# Fitting a Minibinder to a LAGLIDADG Homing Endonuclease Domain

The surface covered by this binder is a helix bordered by loops and strands, where hydrophobic side chains lie among charged ones. It belongs to the target, a bacterial homing endonuclease LAGLIDADG domain-containing protein. The binder is a helical miniprotein of 73 residues.

Target sequence: MRRHNTPTLKTNVRNLNEYISGFSDGEGCFSVSFSKRDKFLIGWETKPSFCVAQNHDRAEVLFLMHKKFGCGFMRRDAKDRTLKYEVRSLNDLLTKVIPHFENYPLRSGKSKDFKLFKQVCLLMDKGRHTTLNGLKEITRLAFKMNPSGMRKYKRDEILARARYQMKI

Starting binder: MSEIERRIEELMDLAENGTDEEIAEAFRRYGLTDGHRELFIYLAKEANDFDLAKQFLQWALEVAREKEERRRQ

Predicted starting complex, target first:
């Protein structure tokens, strides 16, 4: 434990950024989820997220990540004794999180998830998540991501509800 | 004011007005590690991110309190 401390006070900016990317290879999660929203014309809220979870007892790195990105929030989960650092703002994802991983790339299989995640965020920036054709593309990308995660809705269910809500 | 809030105010004051040795002594008194102290000094004194430094102290002091409670059980 002591031999793998967080970067020291004398760590230069490049070393901190590479450390954050290496840590995110192991512990980071990029996700795109969908929540029902009757008041939206398309019927869905598309929710991109970058999240890192740590055991509550040893979560110092999350404060370094929060400082580096200058955004996001910390959330404690009492059920599993974790602290989570999460960025959900599309603007913060596009201007702070995504540029970081473009400059300091992931080296694990998560790099594939990151590329899909970035494509979804760019489509959302263009408003494509509010149209049926855009949602078809966004769900196609999202359902290639994070295959070990349990999704609440199947892709066909998302699209069927969207067609019904938009009366198409 | 809670005990954790009082300790945060003390530690934030030490970051501004105290010595590194005074900070180290306070950290030891509160059951905080050298790693906690190094990160706190970075956030509070080098980065001047007082809000994040306070959030960090809240977290670290909660962890220390919980460890003490478990050892007494």

Binder helices 3 and 4 form the interface. From helix 3, H36 and L39 meet target E60, while L43 and A47 rest against target K67. From helix 4, L52 lies against target H66 and K67, F56 covers target F63, and W59 spreads over a patch that includes target H56, E60 and F63. Farther along, binder E62 and E66 form salt bridges with target arginines.

All structures and binding outcomes here come from computation rather than measurement. Each round makes one or more replacements in the incumbent, the best design so far, and is judged against it.

## The flanks of the target helix

Round 1 makes the replacement A47G, which is predicted to be beneficial for binding. At the end of binder helix 3, alanine leans on target K67, whereas glycine forms a backbone hydrogen bond with it. Binder Y42 also gains contact with that lysine. Glycine allows backbone angles that are unfavorable for alanine, which may let the helix end turn toward its partner. The A47G variant becomes the incumbent.

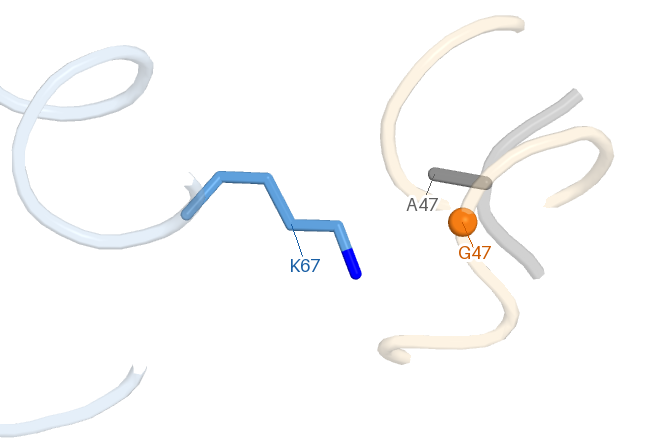
A47G beside target K67, with the old side chain in gray, the new in orange and the target in blue. Only one of the repeated predictions is pictured each time, with dashes for its possible hydrogen bonds; the text follows the consensus of the predictions, so the two can differ.

Round 2 tries L39F, which seems to hurt modelled binding. Leucine, on helix 3, touches target L9, E60 and L64. Phenylalanine keeps L64 and reaches target F63, but gives up L9 and E60. The larger, flat ring probably fits this space less well than a branched chain. L39 stays.

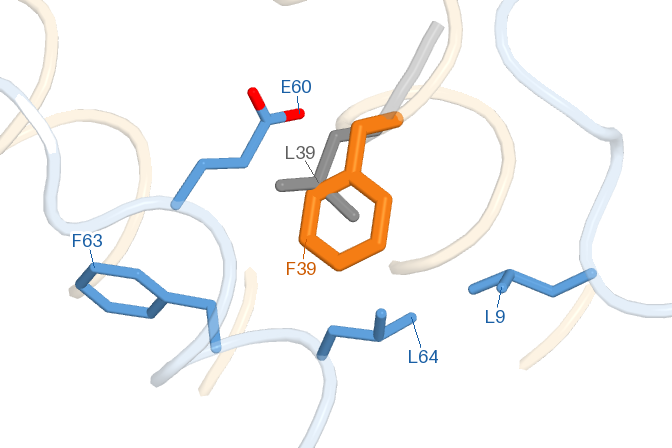
L39F among target L9, E60, F63 and L64.

Round 3 pairs L52T with Q55E on helix 4, and binding is expected to decrease relative to the incumbent. Binder L52 spans target F63, H66 and K67; threonine retains F63 and hydrogen bonds to H66, but loses K67. Binder Q55 only grazes target F63 and M74, while glutamate settles against F63. Binder Y42 and D49 also gain contact with target L16 and K67, respectively. Added polarity beside an aromatic ring may outweigh these gains, though neither replacement can be blamed alone. Both are dropped.

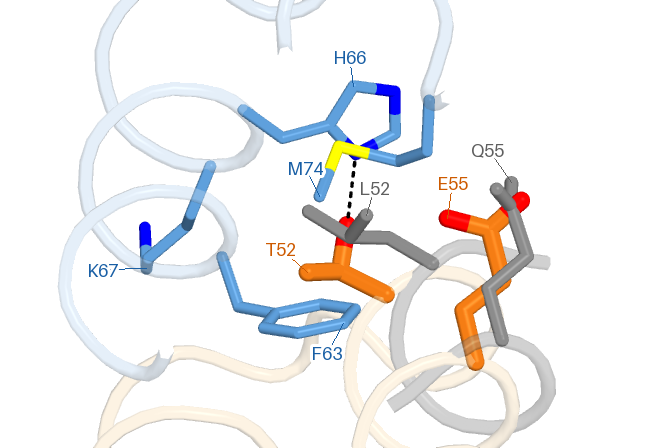
L52T and Q55E with target F63, H66, K67 and M74.

In round 4, the H36Y variant may well, by prediction, bind as tightly as the incumbent. In the incumbent's model, this helix 3 histidine merely brushes target E60. Tyrosine lies against the glutamate, but that extra contact apparently adds little. H36 is retained.

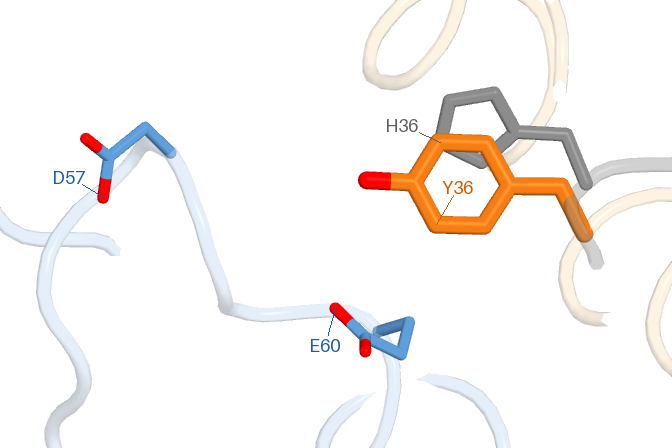
H36Y near target D57 and E60.

## Around target F63, H66 and K67

Round 5 gives the binder L52I and E66L, and the complex is predicted to be less stable. Isoleucine holds target H66 but loses F63 and K67, perhaps because it branches closer to the backbone than leucine. Farther along helix 4, E66L removes a salt bridge to target R76 and offers no lasting contact in return. Binder W59 also parts from target L83. Either replacement could be responsible, and neither is kept.

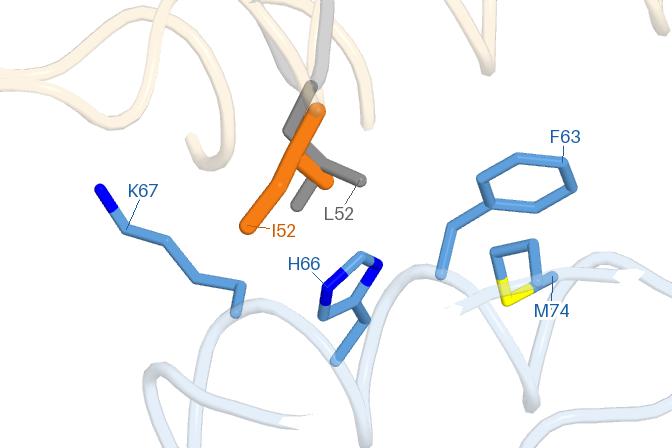
L52I with target F63, H66, K67 and M74.

For round 6, consider L43D, which greatly worsens computed binding. This helix 3 leucine lies against target K67. Aspartate might seem a natural partner for lysine, yet the variant cannot be placed reliably on the target, so its contacts are unknown. Much of a lysine side chain is hydrocarbon, and a short, charged residue is probably a poor cover for it. L43 stays.

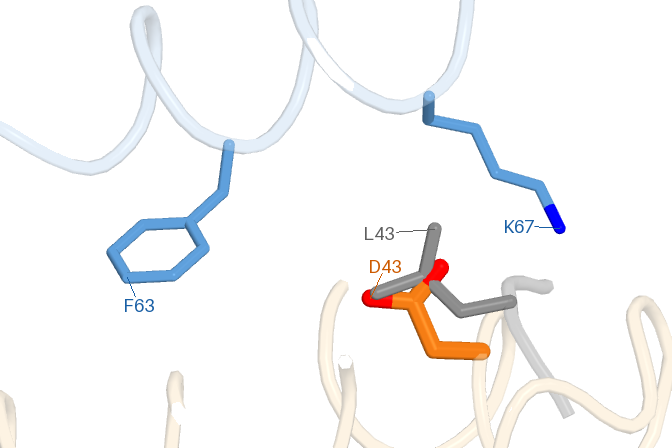
L43D beside target F63 and K67.

Round 7 combines L52P and E66P, a pair predicted to be highly detrimental to binding. Proline 52 scarcely reaches target F63, H66 and K67, and proline 66 loses the salt bridge to target R76. Binder Y42 and L43 pick up contacts, while W59 loses target L83. Proline lacks the amide hydrogen used in helical hydrogen bonding, so strain in helix 4 may compound the losses. Both replacements are discarded.

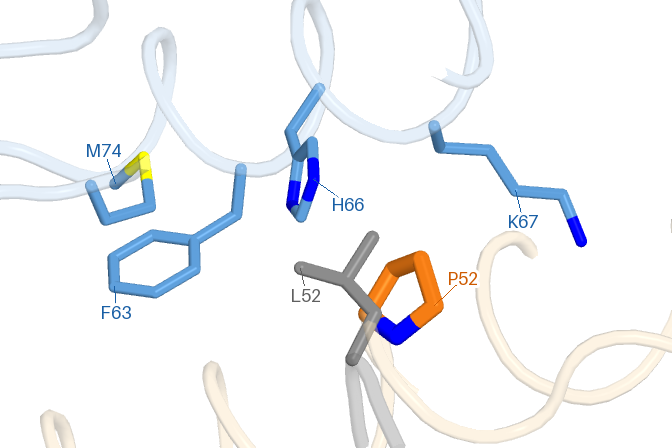
L52P with target F63, H66, K67 and M74.

## Binder helix 3 and its neighbors

Round 8 tries L39D, which seems to hurt badly in the prediction. Leucine's packing against target L9, E60 and L64 gives way to a salt bridge with target K10. That ion pair probably cannot repay the loss of hydrophobic contact, especially with acidic E60 nearby. The incumbent stands.

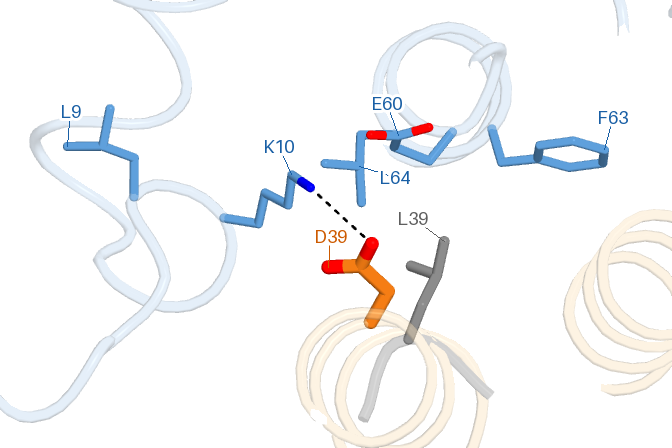
L39D among target L9, K10, E60, F63 and L64.

With A44G and R65K in round 9, binding is expected to increase. Neither binder position, 44 on helix 3 or 65 on helix 4, makes a persistent target contact before or after. The contacts do not explain the gain, and the credit cannot be divided. Both replacements join G47 in the new incumbent.

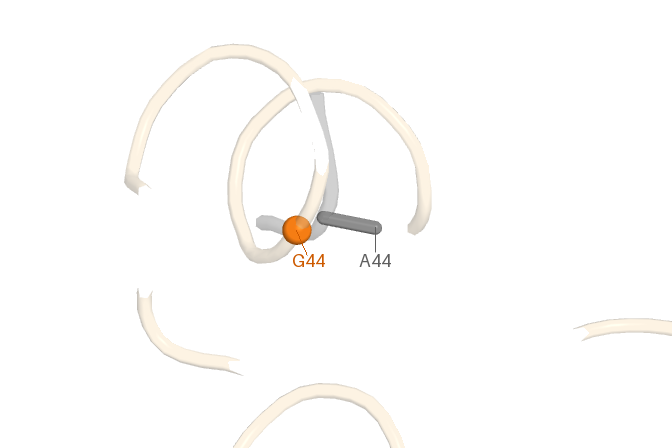
A44G, with no target residue close enough to be drawn.

The round 10 variant, carrying H36E and L43V, is predicted to bind far less tightly than the incumbent. Glutamate 36 loses histidine's faint contact with target E60, plausibly through repulsion between like charges. Valine 43 still touches target K67, though it is shorter than leucine, and binder W59 loses target R58. The two effects are not separated, and both replacements are dropped.

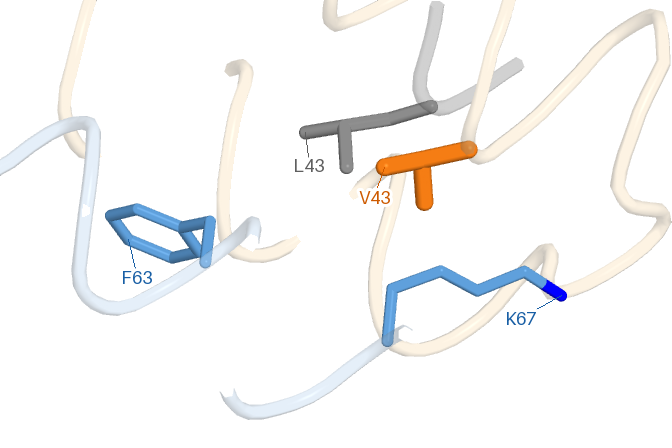
L43V beside target F63 and K67.

When the binder acquires L52D in round 11, the modelled complex becomes much less stable. Aspartate hydrogen bonds to target H66 and still touches K67, but leucine's contact with target F63 disappears. The binder shifts: L43 reaches target F63, G47 loses its hydrogen bond to target K67, and W59 leaves target L83. This single replacement suggests that a hydrophobic residue at 52 helps seat both helices. L52 stays.

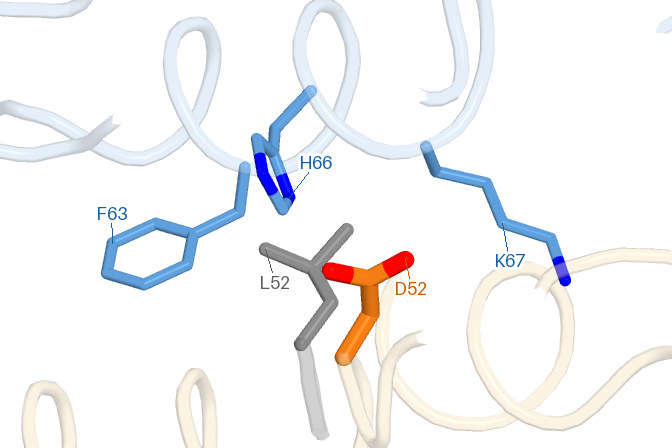
L52D with target F63, H66 and K67.

## Target E60 and the amino-terminal edge

Round 12 considers G35E, which tends to leave predicted binding alone. Neither glycine nor glutamate at this helix 3 position holds a target contact. Target R2 and R3 are in the vicinity, but no stable salt bridge results. The incumbent keeps G35.

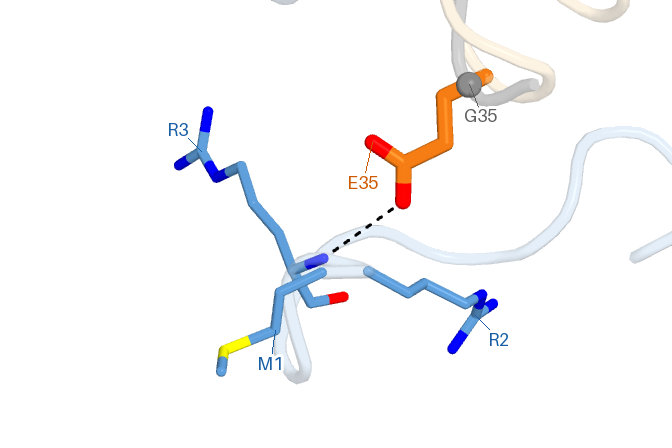
G35E near target M1, R2 and R3.

Round 13 introduces L39R, computed to be strongly detrimental. Arginine preserves leucine's contacts with target E60 and L64 and adds a salt bridge to E60, but it also brings positive charge close to target R3. Binder L43 and K45 take over from G47 in backbone hydrogen bonding to target K67, and W59 loses target R58 and L83. Repulsion and rearrangement probably cost more than the salt bridge returns. L39 stays.

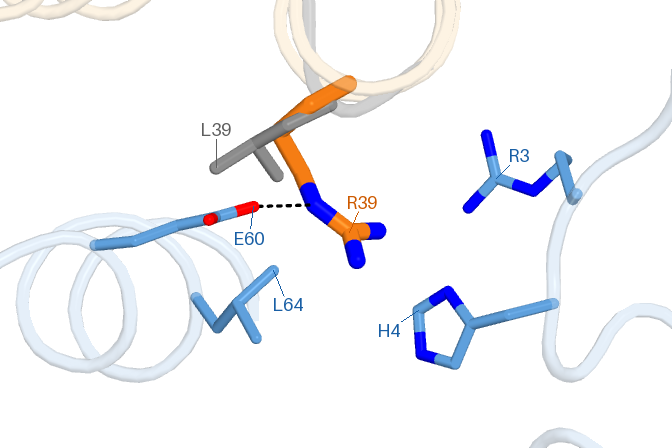
L39R among target R3, H4, E60 and L64.

Round 14 combines L39F and L52F, which together seem to hurt modelled binding severely. The leucines cover target E60 and L64 from helix 3, and target F63, H66 and K67 from helix 4. With both rings present, no dependable binding arrangement emerges, possibly because of crowding. L39F is already unfavorable alone in an earlier incumbent, but the share due to L52F is not isolated. Neither is kept.

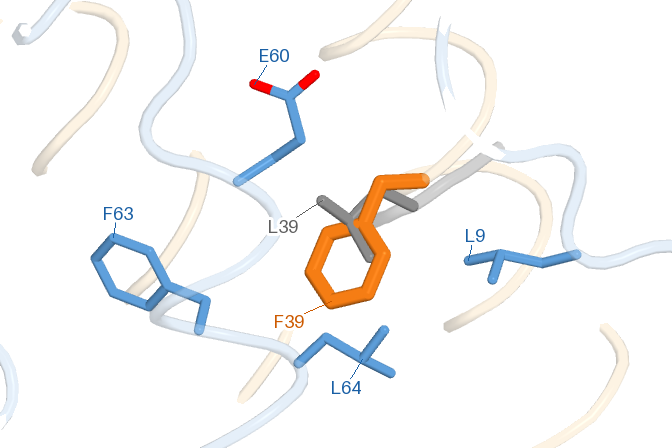
L39F with target L9, E60, F63 and L64.

Round 15 makes H36Q, and binding is expected to rise above that of the incumbent. Where histidine hardly reaches target E60, glutamine both lies against it and hydrogen bonds to it. A flexible, neutral donor seems to suit this carboxylate: tyrosine makes contact without the hydrogen bond, and glutamate has a similar shape but a repelling charge. H36Q is carried forward.

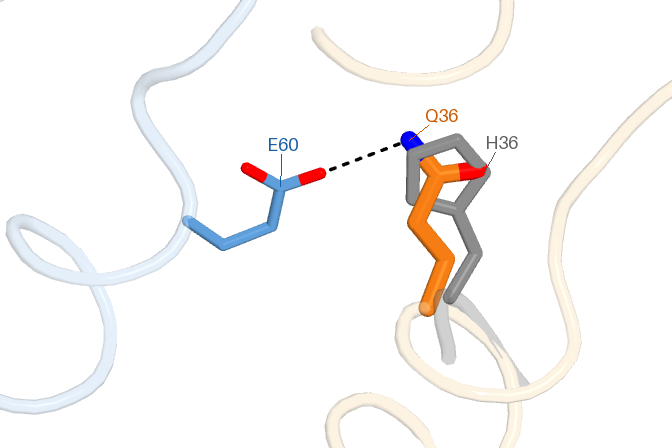
H36Q beside target E60.

## The interface as a whole

The best design carries H36Q, A44G, A47G and R65K. It is predicted to bind far better than the starting binder, and its interface is modelled with confidence.

Final binder: MSEIERRIEELMDLAENGTDEEIAEAFRRYGLTDGQRELFIYLGKEGNDFDLAKQFLQWALEVAKEKEERRRQ

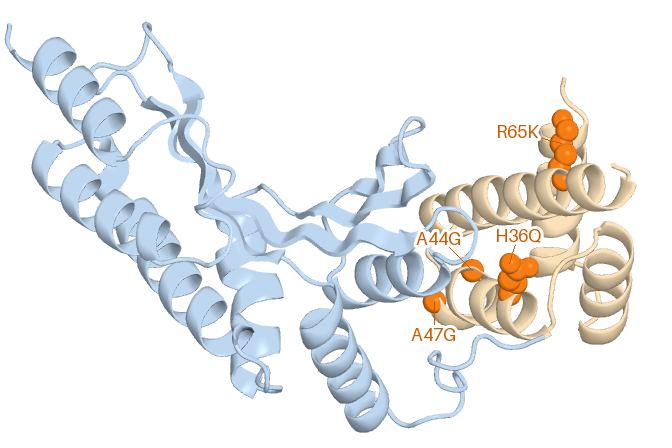
The final complex, with the target in pale blue, the binder in pale orange and side chains that differ from the start as orange spheres.

The predictions favor a binder that covers the target helix with leucines at 39, 43 and 52, offers target E60 a glutamine at 36, and ends helix 3 with a glycine at 47 whose backbone bonds to target K67. Binder G44 and K65 are favored as a pair, for no evident interfacial reason.

Aromatic Y42, F56 and W59, together with V63, supply the binder's remaining packing, while acidic E62 pairs with target R76 and E66 with target R76 and R81. None of these is replaced on its own, so the case for keeping them rests mainly on their modelled contacts.

The predictions disfavor charge in place of the three leucines, an aromatic ring at 39, and the paired prolines in helix 4. On this surface, a new salt bridge or hydrogen bond is not expected to compensate for disturbing a leucine that already fits.